# Side-chain requirements of a minibinder directed at ribonuclease VapC

A loop phenylalanine, followed directly by three acidic residues, distinguishes the site considered here on the bacterial ribonuclease VapC. The rest of the site is largely helical and rich in nonpolar side chains.

Target sequence: MGTLIDTSVFIDLERAYTRGGASTLDKIANELGAQVGFDEDVAMSAVTASELLHGVHRAKPELRSRREAFVEMAIAAFPPQPFDLLAARIHAGVWADLTNRGQEIGAHDVLIAATAMSIGWRIATANTRHFDRIPGLDVREVRFT

Starting minibinder, 63 residues: MTLREFLEILLAYHRYMARMMAILRAARGESDPDDDDDDDDETEAADYRLAARQFIEEHIKRQ

Folding the sequences together gives this model.
């Protein structure tokens, strides 16, 4: 079993990387490892890659190169998990169930969740409430202190 | 890949970028911190993009 790292974790990781020196990065690495598991197989959804790159395109010009560099390094290290037909079939069912229950969840979060479910993986996120309402999804909270 | 492998890449990325930016600044001979706002930021941005691209090619894609 593995874990998809969602967009919020990468955003928090980038923020901590940008603010800190080497000792802060060691702390962040240990916190992520303790909460997810150092030997856990990990990846990102292709939707997460799109969200991170969207943030690069929207960044202020003076900050864009550092943000782009971090995001491209992360994407190169994580082969993005595609949103394929199996994920789409799961997504349609999840989306219909949420609609029938009157639940509002962000469209991208449902896509990311369906991707994880299509490969039997869990999601690690800084915002568990984005995923709590999706039945059958294993969600791990990640917090950086 | 495992989370451990990604975290090792992240730490290596940090050390590589810090070293390369120091080398590139030294090679440029920058001497005046008072007038370095815009021009130095754009120069560092270009250096930063180059160093990051080199890291990816040498340390990630070569795997």
């Amino acid at each position: 079993m593995g874990t998809l790292i969602d967009t919020s974790v990468f955003i928090d990781l980038e923020r901590a990387y940008t603010r800190g020196g080497a000792s802060t990065l060691d702390k962040i690495a240990n916190e992520l490892g303790a909460q997810v598991g150092f030997d856990e197989d990990v990846a990102m959804s292709a939707v997460t890659a799109s969200e991170l790159l969207h943030g690069v395109h929207r960044a202020k010009p003076e900050l864009r190169s550092r943000r782009e560099a971090f995001v491209e390094m992360a994407i190169a290290a994580f082969p993005p998990q595609p949103f394929d037909l199996l994920a789409a079939r799961i997504h349609a069912g999840v989306w219909a169930d949420l609609t029938n229950r009157g639940q509002e969840i962000g469209a991208h979060d449902v896509l990311i969740a369906a991707t994880a479910m299509s490969i039997g993986w869990r999601i690690a996120t800084a915002n568990t409430r984005h995923f709590d309402r999706i039945p059958g999804l294993d969600v791990r909270e990640v917090r950086f202190t | 890949m495992t989370l451990r492998e990604f975290l090792e890449i992240l730490l290596a990325y940090h050390r590589y970028m810090a070293r390369m930016m120091a080398i590139l600044r030294a090679a440029r001979g920058e001497s005046d911190p008072d007038d370095d706002d815009d021009d130095d930021d754009e120069t560092e941005a270009a250096d930063y993009r180059l160093a990051a691209r080199q890291f990816i090619e040498e340390h990630i894609k070569r795997q």

All structures and outcomes are computed rather than measured, with each effect resting on a structure prediction model's assessment of the interface. In the starting design, which is the first running best, the binder's N-terminus lies along the target loop containing Phe38. Binder helix 1 crosses target Leu13, Tyr17 and Leu25, while helix 2 follows the target helix from Ser65 to Ala77.

(1) In the prediction, Ala18Asp appears to be neutral. Neither residue at this helix 1 position makes steady contact with the target, which probably explains why the charge is tolerated. The running best is unchanged.

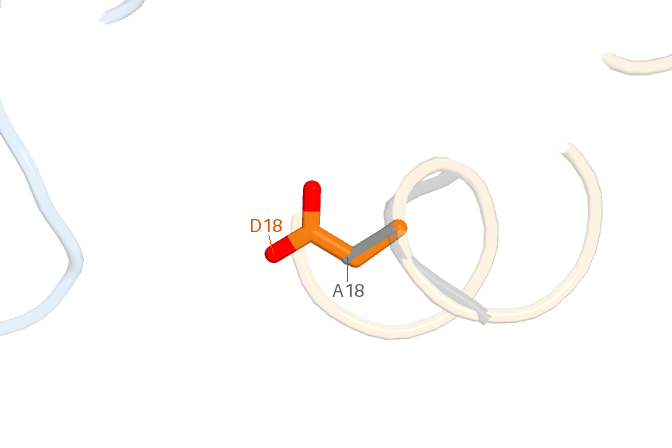
Ala18Asp, with the old side chain gray and the new one orange; target residues, blue in close-ups, are too distant to be drawn here. Each close-up shows one of several predicted models, with close polar atoms joined by dashes; only those that persist from model to model count as bonds in the text.

(2) Glu44Asp is expected to leave the binder about as potent at binding as the running best. Glu44, in helix 2, only grazes target Arg66, and the shorter aspartate has no lasting partner. Nearby, binder Tyr48 leaves target Ala69 for Ser65 and hydrogen-bonds to Arg66. The original contact seems dispensable, but the mutation is not kept.

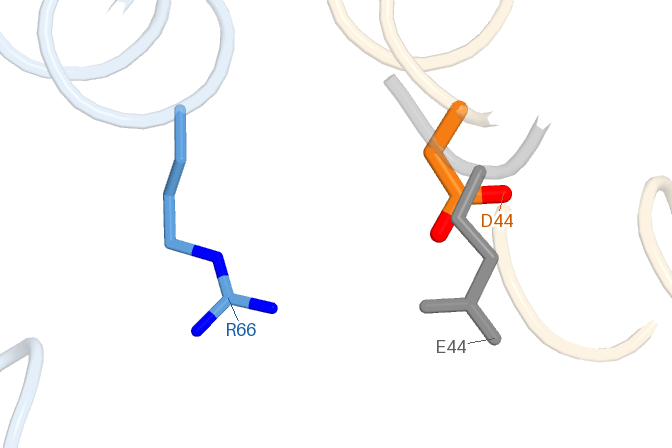
Glu44Asp beside target Arg66.

(3) Introducing Ile60Phe produces a large decline in predicted binding. Both side chains, near the end of helix 2, rest against target Ala76 and Ala77, so the contacts do not explain the loss. A rigid ring may fit these alanines less well than isoleucine does.

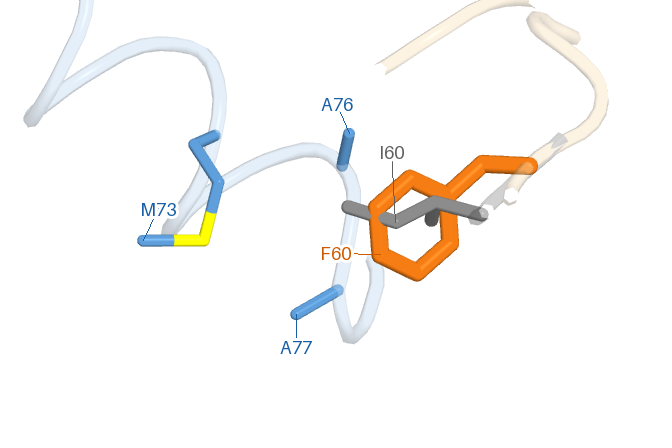
Ile60Phe with target Met73, Ala76 and Ala77.

(4) Leu3Glu can be regarded as a severe downgrade to modelled binding. Leu3, at the start of helix 1, nestles among target Leu32, Val36, Phe38 and Val42 and shares a backbone hydrogen bond with Glu40. The mutant cannot be placed reliably on the target, plausibly because burying a carboxylate in this hydrophobic pocket is too costly.

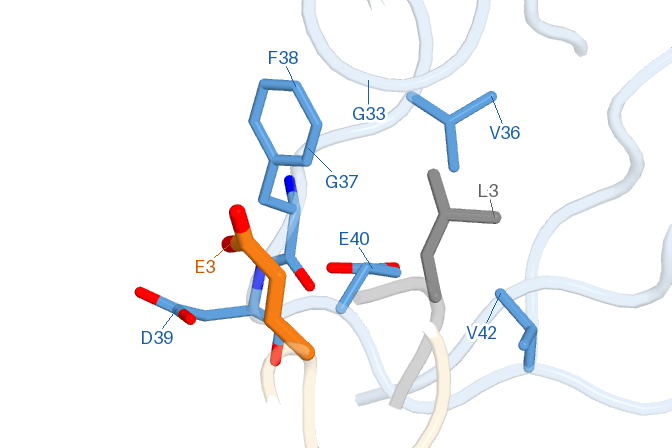
Leu3Glu, superimposed on the earlier design's pose, with target residues including Val36, Phe38, Glu40 and Val42.

(5) By the calculation, Met1Glu appears to compromise binding. The N-terminal residue keeps its backbone hydrogen bond to target Val42 but no longer lies against Ala77. This suggests that the nonpolar methionine side chain makes a contribution of its own.

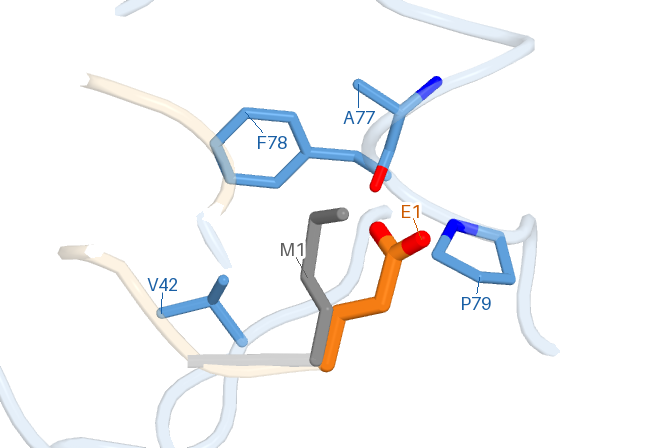
Met1Glu with target Val42, Ala77, Phe78 and Pro79.

(6) Met17Ala is predicted to render the binder less potent at binding than the running best. Either residue at this helix 1 position merely brushes target Tyr17. Elsewhere, helix 1 gains contacts and binder Tyr48 loses target Ala69, leaving no clear cause. Methionine may help to support the binder's own fold.

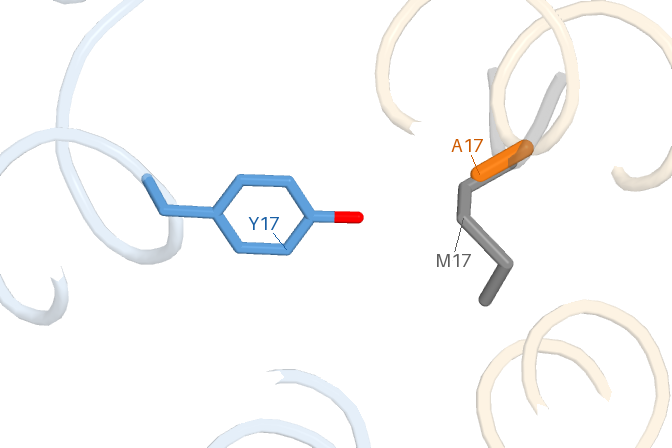
Met17Ala beside target Tyr17.

(7) With Met1Tyr, the result is a steep decline in computed binding. Tyrosine preserves both the backbone bond to target Val42 and the contact with Ala77, so no lost partner accounts for the effect. Together with the glutamate mutant, it suggests that this position prefers a side chain both flexible and nonpolar.

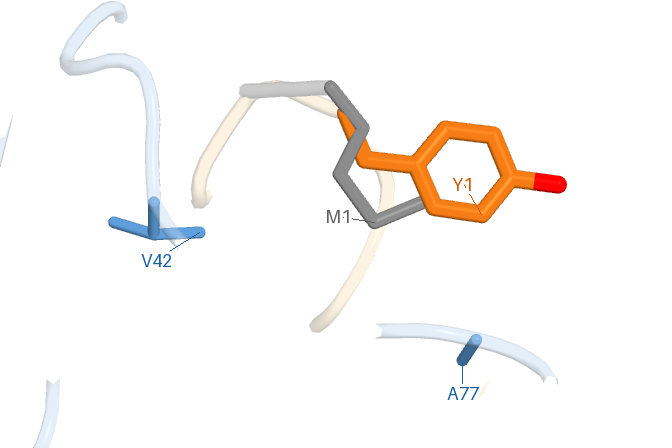
Met1Tyr with target Val42 and Ala77.

(8) Thr2Trp amounts to a major downgrade to predicted binding. Thr2, just ahead of helix 1, sits against target Asp39, whereas tryptophan contacts Asp41 and hydrogen-bonds to it. The new bond evidently does not compensate, perhaps because the bulky indole is awkward to accommodate beside the acidic loop.

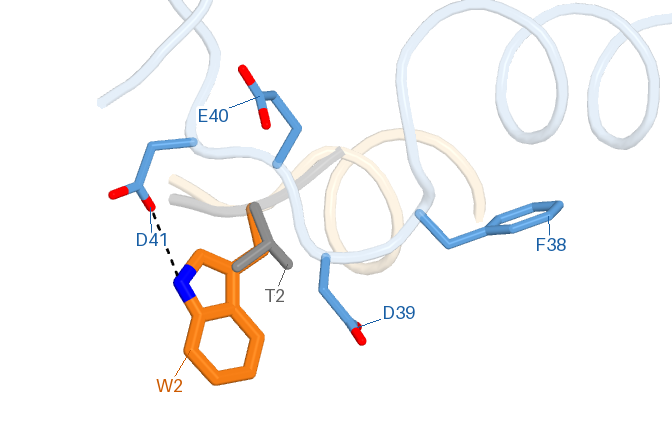
Thr2Trp with target Phe38, Asp39, Glu40 and Asp41.

(9) According to the model, Leu3Tyr appears to weaken binding. Tyrosine stays in the target pocket, giving up Val36, reaching Ala29 and Gly33, and hydrogen-bonding to the Ala29 backbone. Binder Phe6 meanwhile loses target Ala77. The penalty is smaller than for glutamate, consistent with a pocket that tolerates a ring better than a charge but prefers leucine to both.

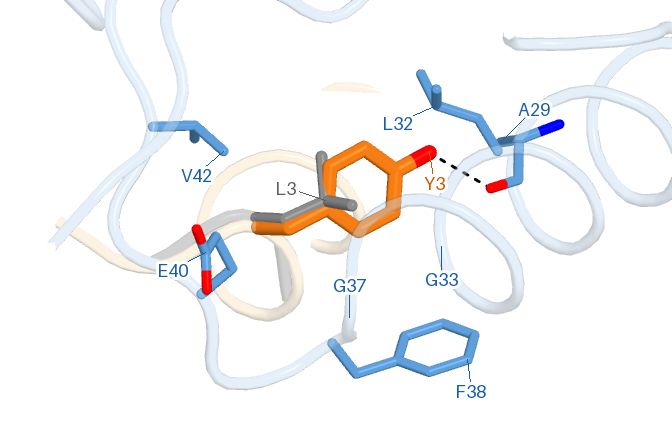
Leu3Tyr among target residues including Ala29, Leu32, Gly33, Phe38 and Val42.

(10) Arg4Pro is expected to make the binder bind less well than the running best. Arg4, in the first turn of helix 1, forms a salt bridge with target Asp39 and a backbone hydrogen bond with Phe38. Proline still touches Phe38 but, lacking both a charge and an amide hydrogen, makes neither bond. Binder Thr2, Leu3 and Leu7 also lose contacts with this loop, suggesting that the whole segment loosens.

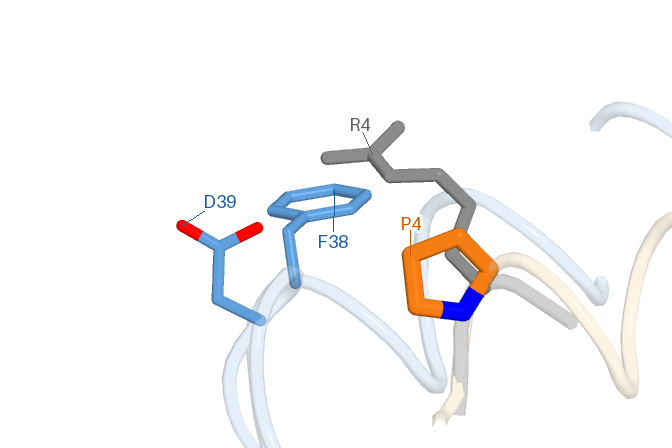
Arg4Pro with target Phe38 and Asp39.

(11) Introducing Arg49Lys brings no appreciable shift in predicted binding. Lysine, like arginine, leans from helix 2 onto target Ser65, and one long, positive side chain seems able to replace the other. The running best retains arginine.

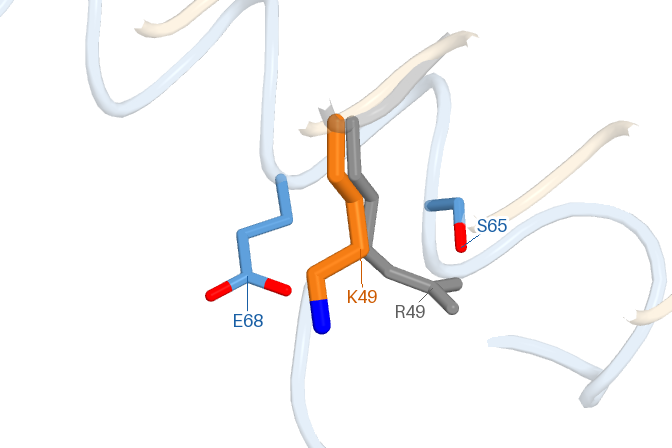
Arg49Lys with target Ser65 and Glu68.

(12) Arg4Tyr is best read as a neutral mutation for modelled binding. Tyrosine gives up the salt bridge to target Asp39 while keeping the packing and backbone hydrogen bond with Phe38. The proline penalty therefore seems to arise from the backbone more than from the missing charge. This mutant is not carried forward.

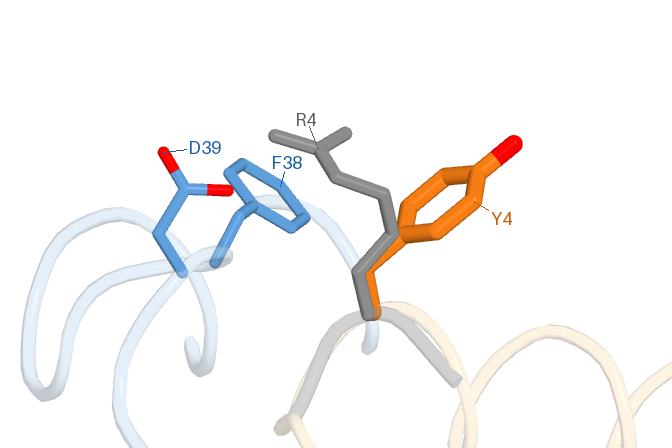
Arg4Tyr with target Phe38 and Asp39.

(13) In the computed complex, Met17Tyr appears to compromise binding severely. The new ring only skims target Tyr17, as methionine does, and also grazes Arg66. Among other shifts, binder Ala52 and Ile56 lose target Ala69 and Glu72, respectively. Since alanine is also unfavorable here, methionine may have the size and flexibility needed to seat the two helices, although this is an inference.

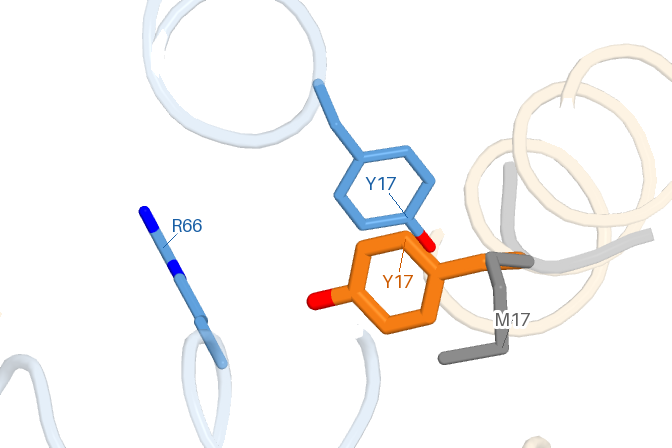
Binder mutation Met17Tyr with target Tyr17 and Arg66.

(14) Arg4Met is predicted to leave binding about level with the running best, which stays in place. Like tyrosine, methionine keeps the packing and backbone bond with target Phe38 without a salt bridge to Asp39. This strengthens the case that the charge is optional.

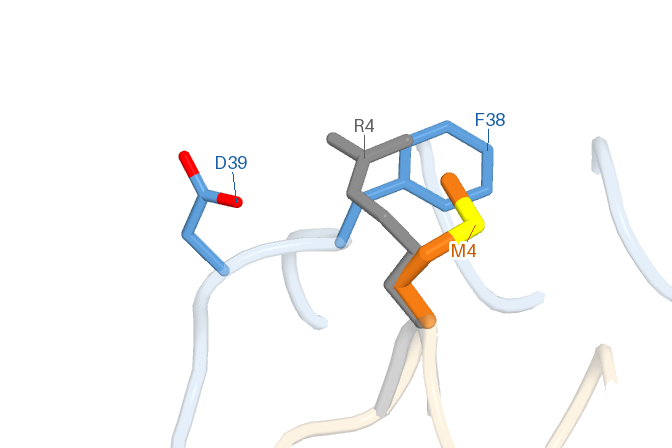
Arg4Met with target Phe38 and Asp39.

(15) Substituting Arg49Pro yields a sharp decline in computed binding. The contact with target Ser65 disappears, and binder Tyr48 and Ile56 lose target Ala69 and Glu72, respectively. Given that lysine is tolerated, proline probably distorts helix 2, though loss of the long, charged side chain may also matter.

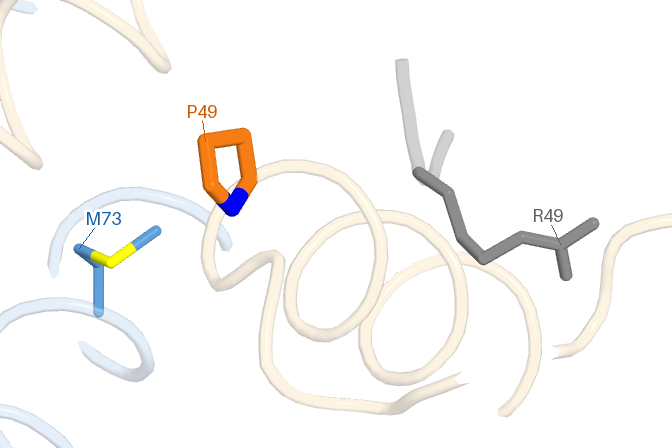
Arg49Pro, with the old binder superimposed on the new pose and target Met73 drawn.

(16) Ala52Val can be regarded as an upgrade to predicted binding. Alanine at this helix 2 position touches only target Ala69, whereas valine also reaches Met73. Binder Tyr48 gains target Ser65, and binder Ile56 loses target Glu72. The modest addition of nonpolar bulk plausibly fills spare room against the target helix, and this mutant becomes the running best.

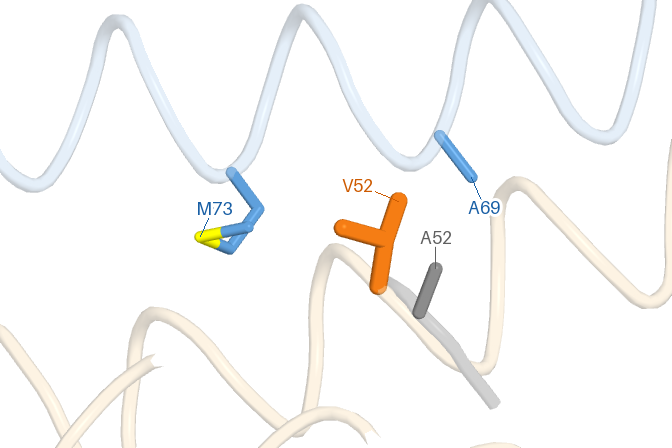
Ala52Val with target Ala69 and Met73.

(17) By the prediction, Tyr13Phe, added to the Val52 design, appears to boost binding. In that design, Tyr13 of binder helix 1 contacts target Tyr17, Phe70 and Met73 and hydrogen-bonds to the backbone of Ala69 and Phe70. Phenylalanine forgoes those bonds and settles against target Tyr17, Ala69 and Met73. Among the accompanying changes, binder Phe6 exchanges target Leu13 for Phe10 and Met73. Burying the hydroxyl may cost more than its bonds repay, or its removal may let the helix sit more comfortably. The mutation is kept.

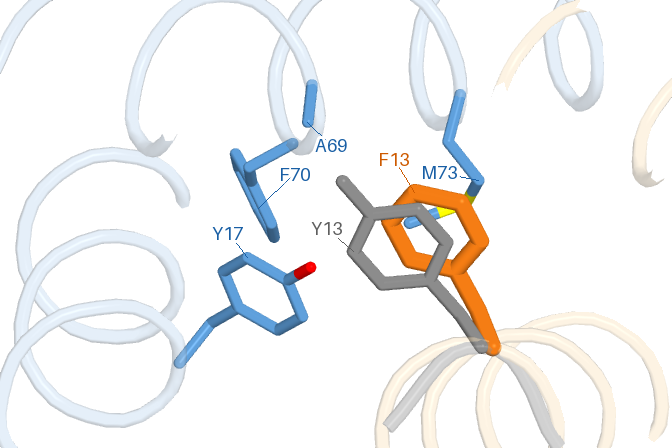
Tyr13Phe with target Tyr17, Ala69, Phe70 and Met73.

The best design overall is Tyr13Phe/Ala52Val, which has a confidently modelled interface and is predicted to bind better than the starting design.

Final sequence: MTLREFLEILLAFHRYMARMMAILRAARGESDPDDDDDDDDETEAADYRLAVRQFIEEHIKRQ

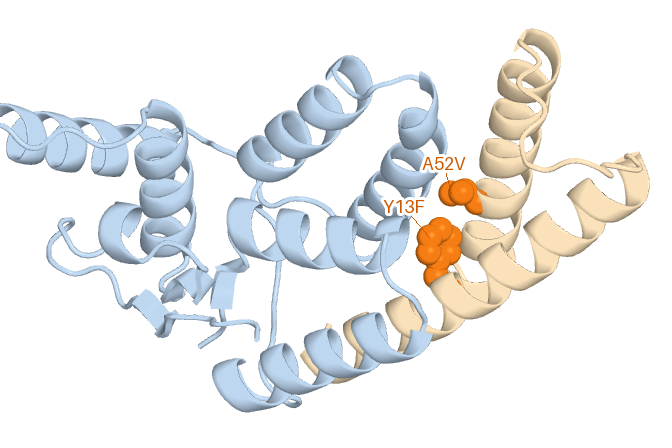
The final complex, with the target pale blue, the binder pale orange and the mutated side chains Phe13 and Val52 as orange spheres.

The predictions favor a binder whose N-terminus fits closely along the target's Phe38 loop. On the binder, this means a flexible, nonpolar Met1, a small residue such as Thr2, and an aliphatic Leu3 in the pocket formed by target Leu32, Val36, Phe38 and Val42. Binder position 4 accepts arginine, tyrosine or methionine, all of which preserve the backbone bond to target Phe38. Binder Phe6, Leu7, Leu10, Leu11 and His14 extend the interface, although no mutant tests them.

Against target Ala69 and Met73, the predictions favor well-fitted nonpolar groups: phenylalanine at binder position 13 and valine at 52. They also favor keeping binder Met17 and Ile60, with arginine or lysine at 49. They disfavor acidic residues at positions 1 and 3, aromatic replacements at 1, 2, 3, 17 and 60, truncation to alanine at 17, and proline at 4 or 49. Across this site, shape and hydrophobic fit appear to count for more than additional side-chain hydrogen bonds.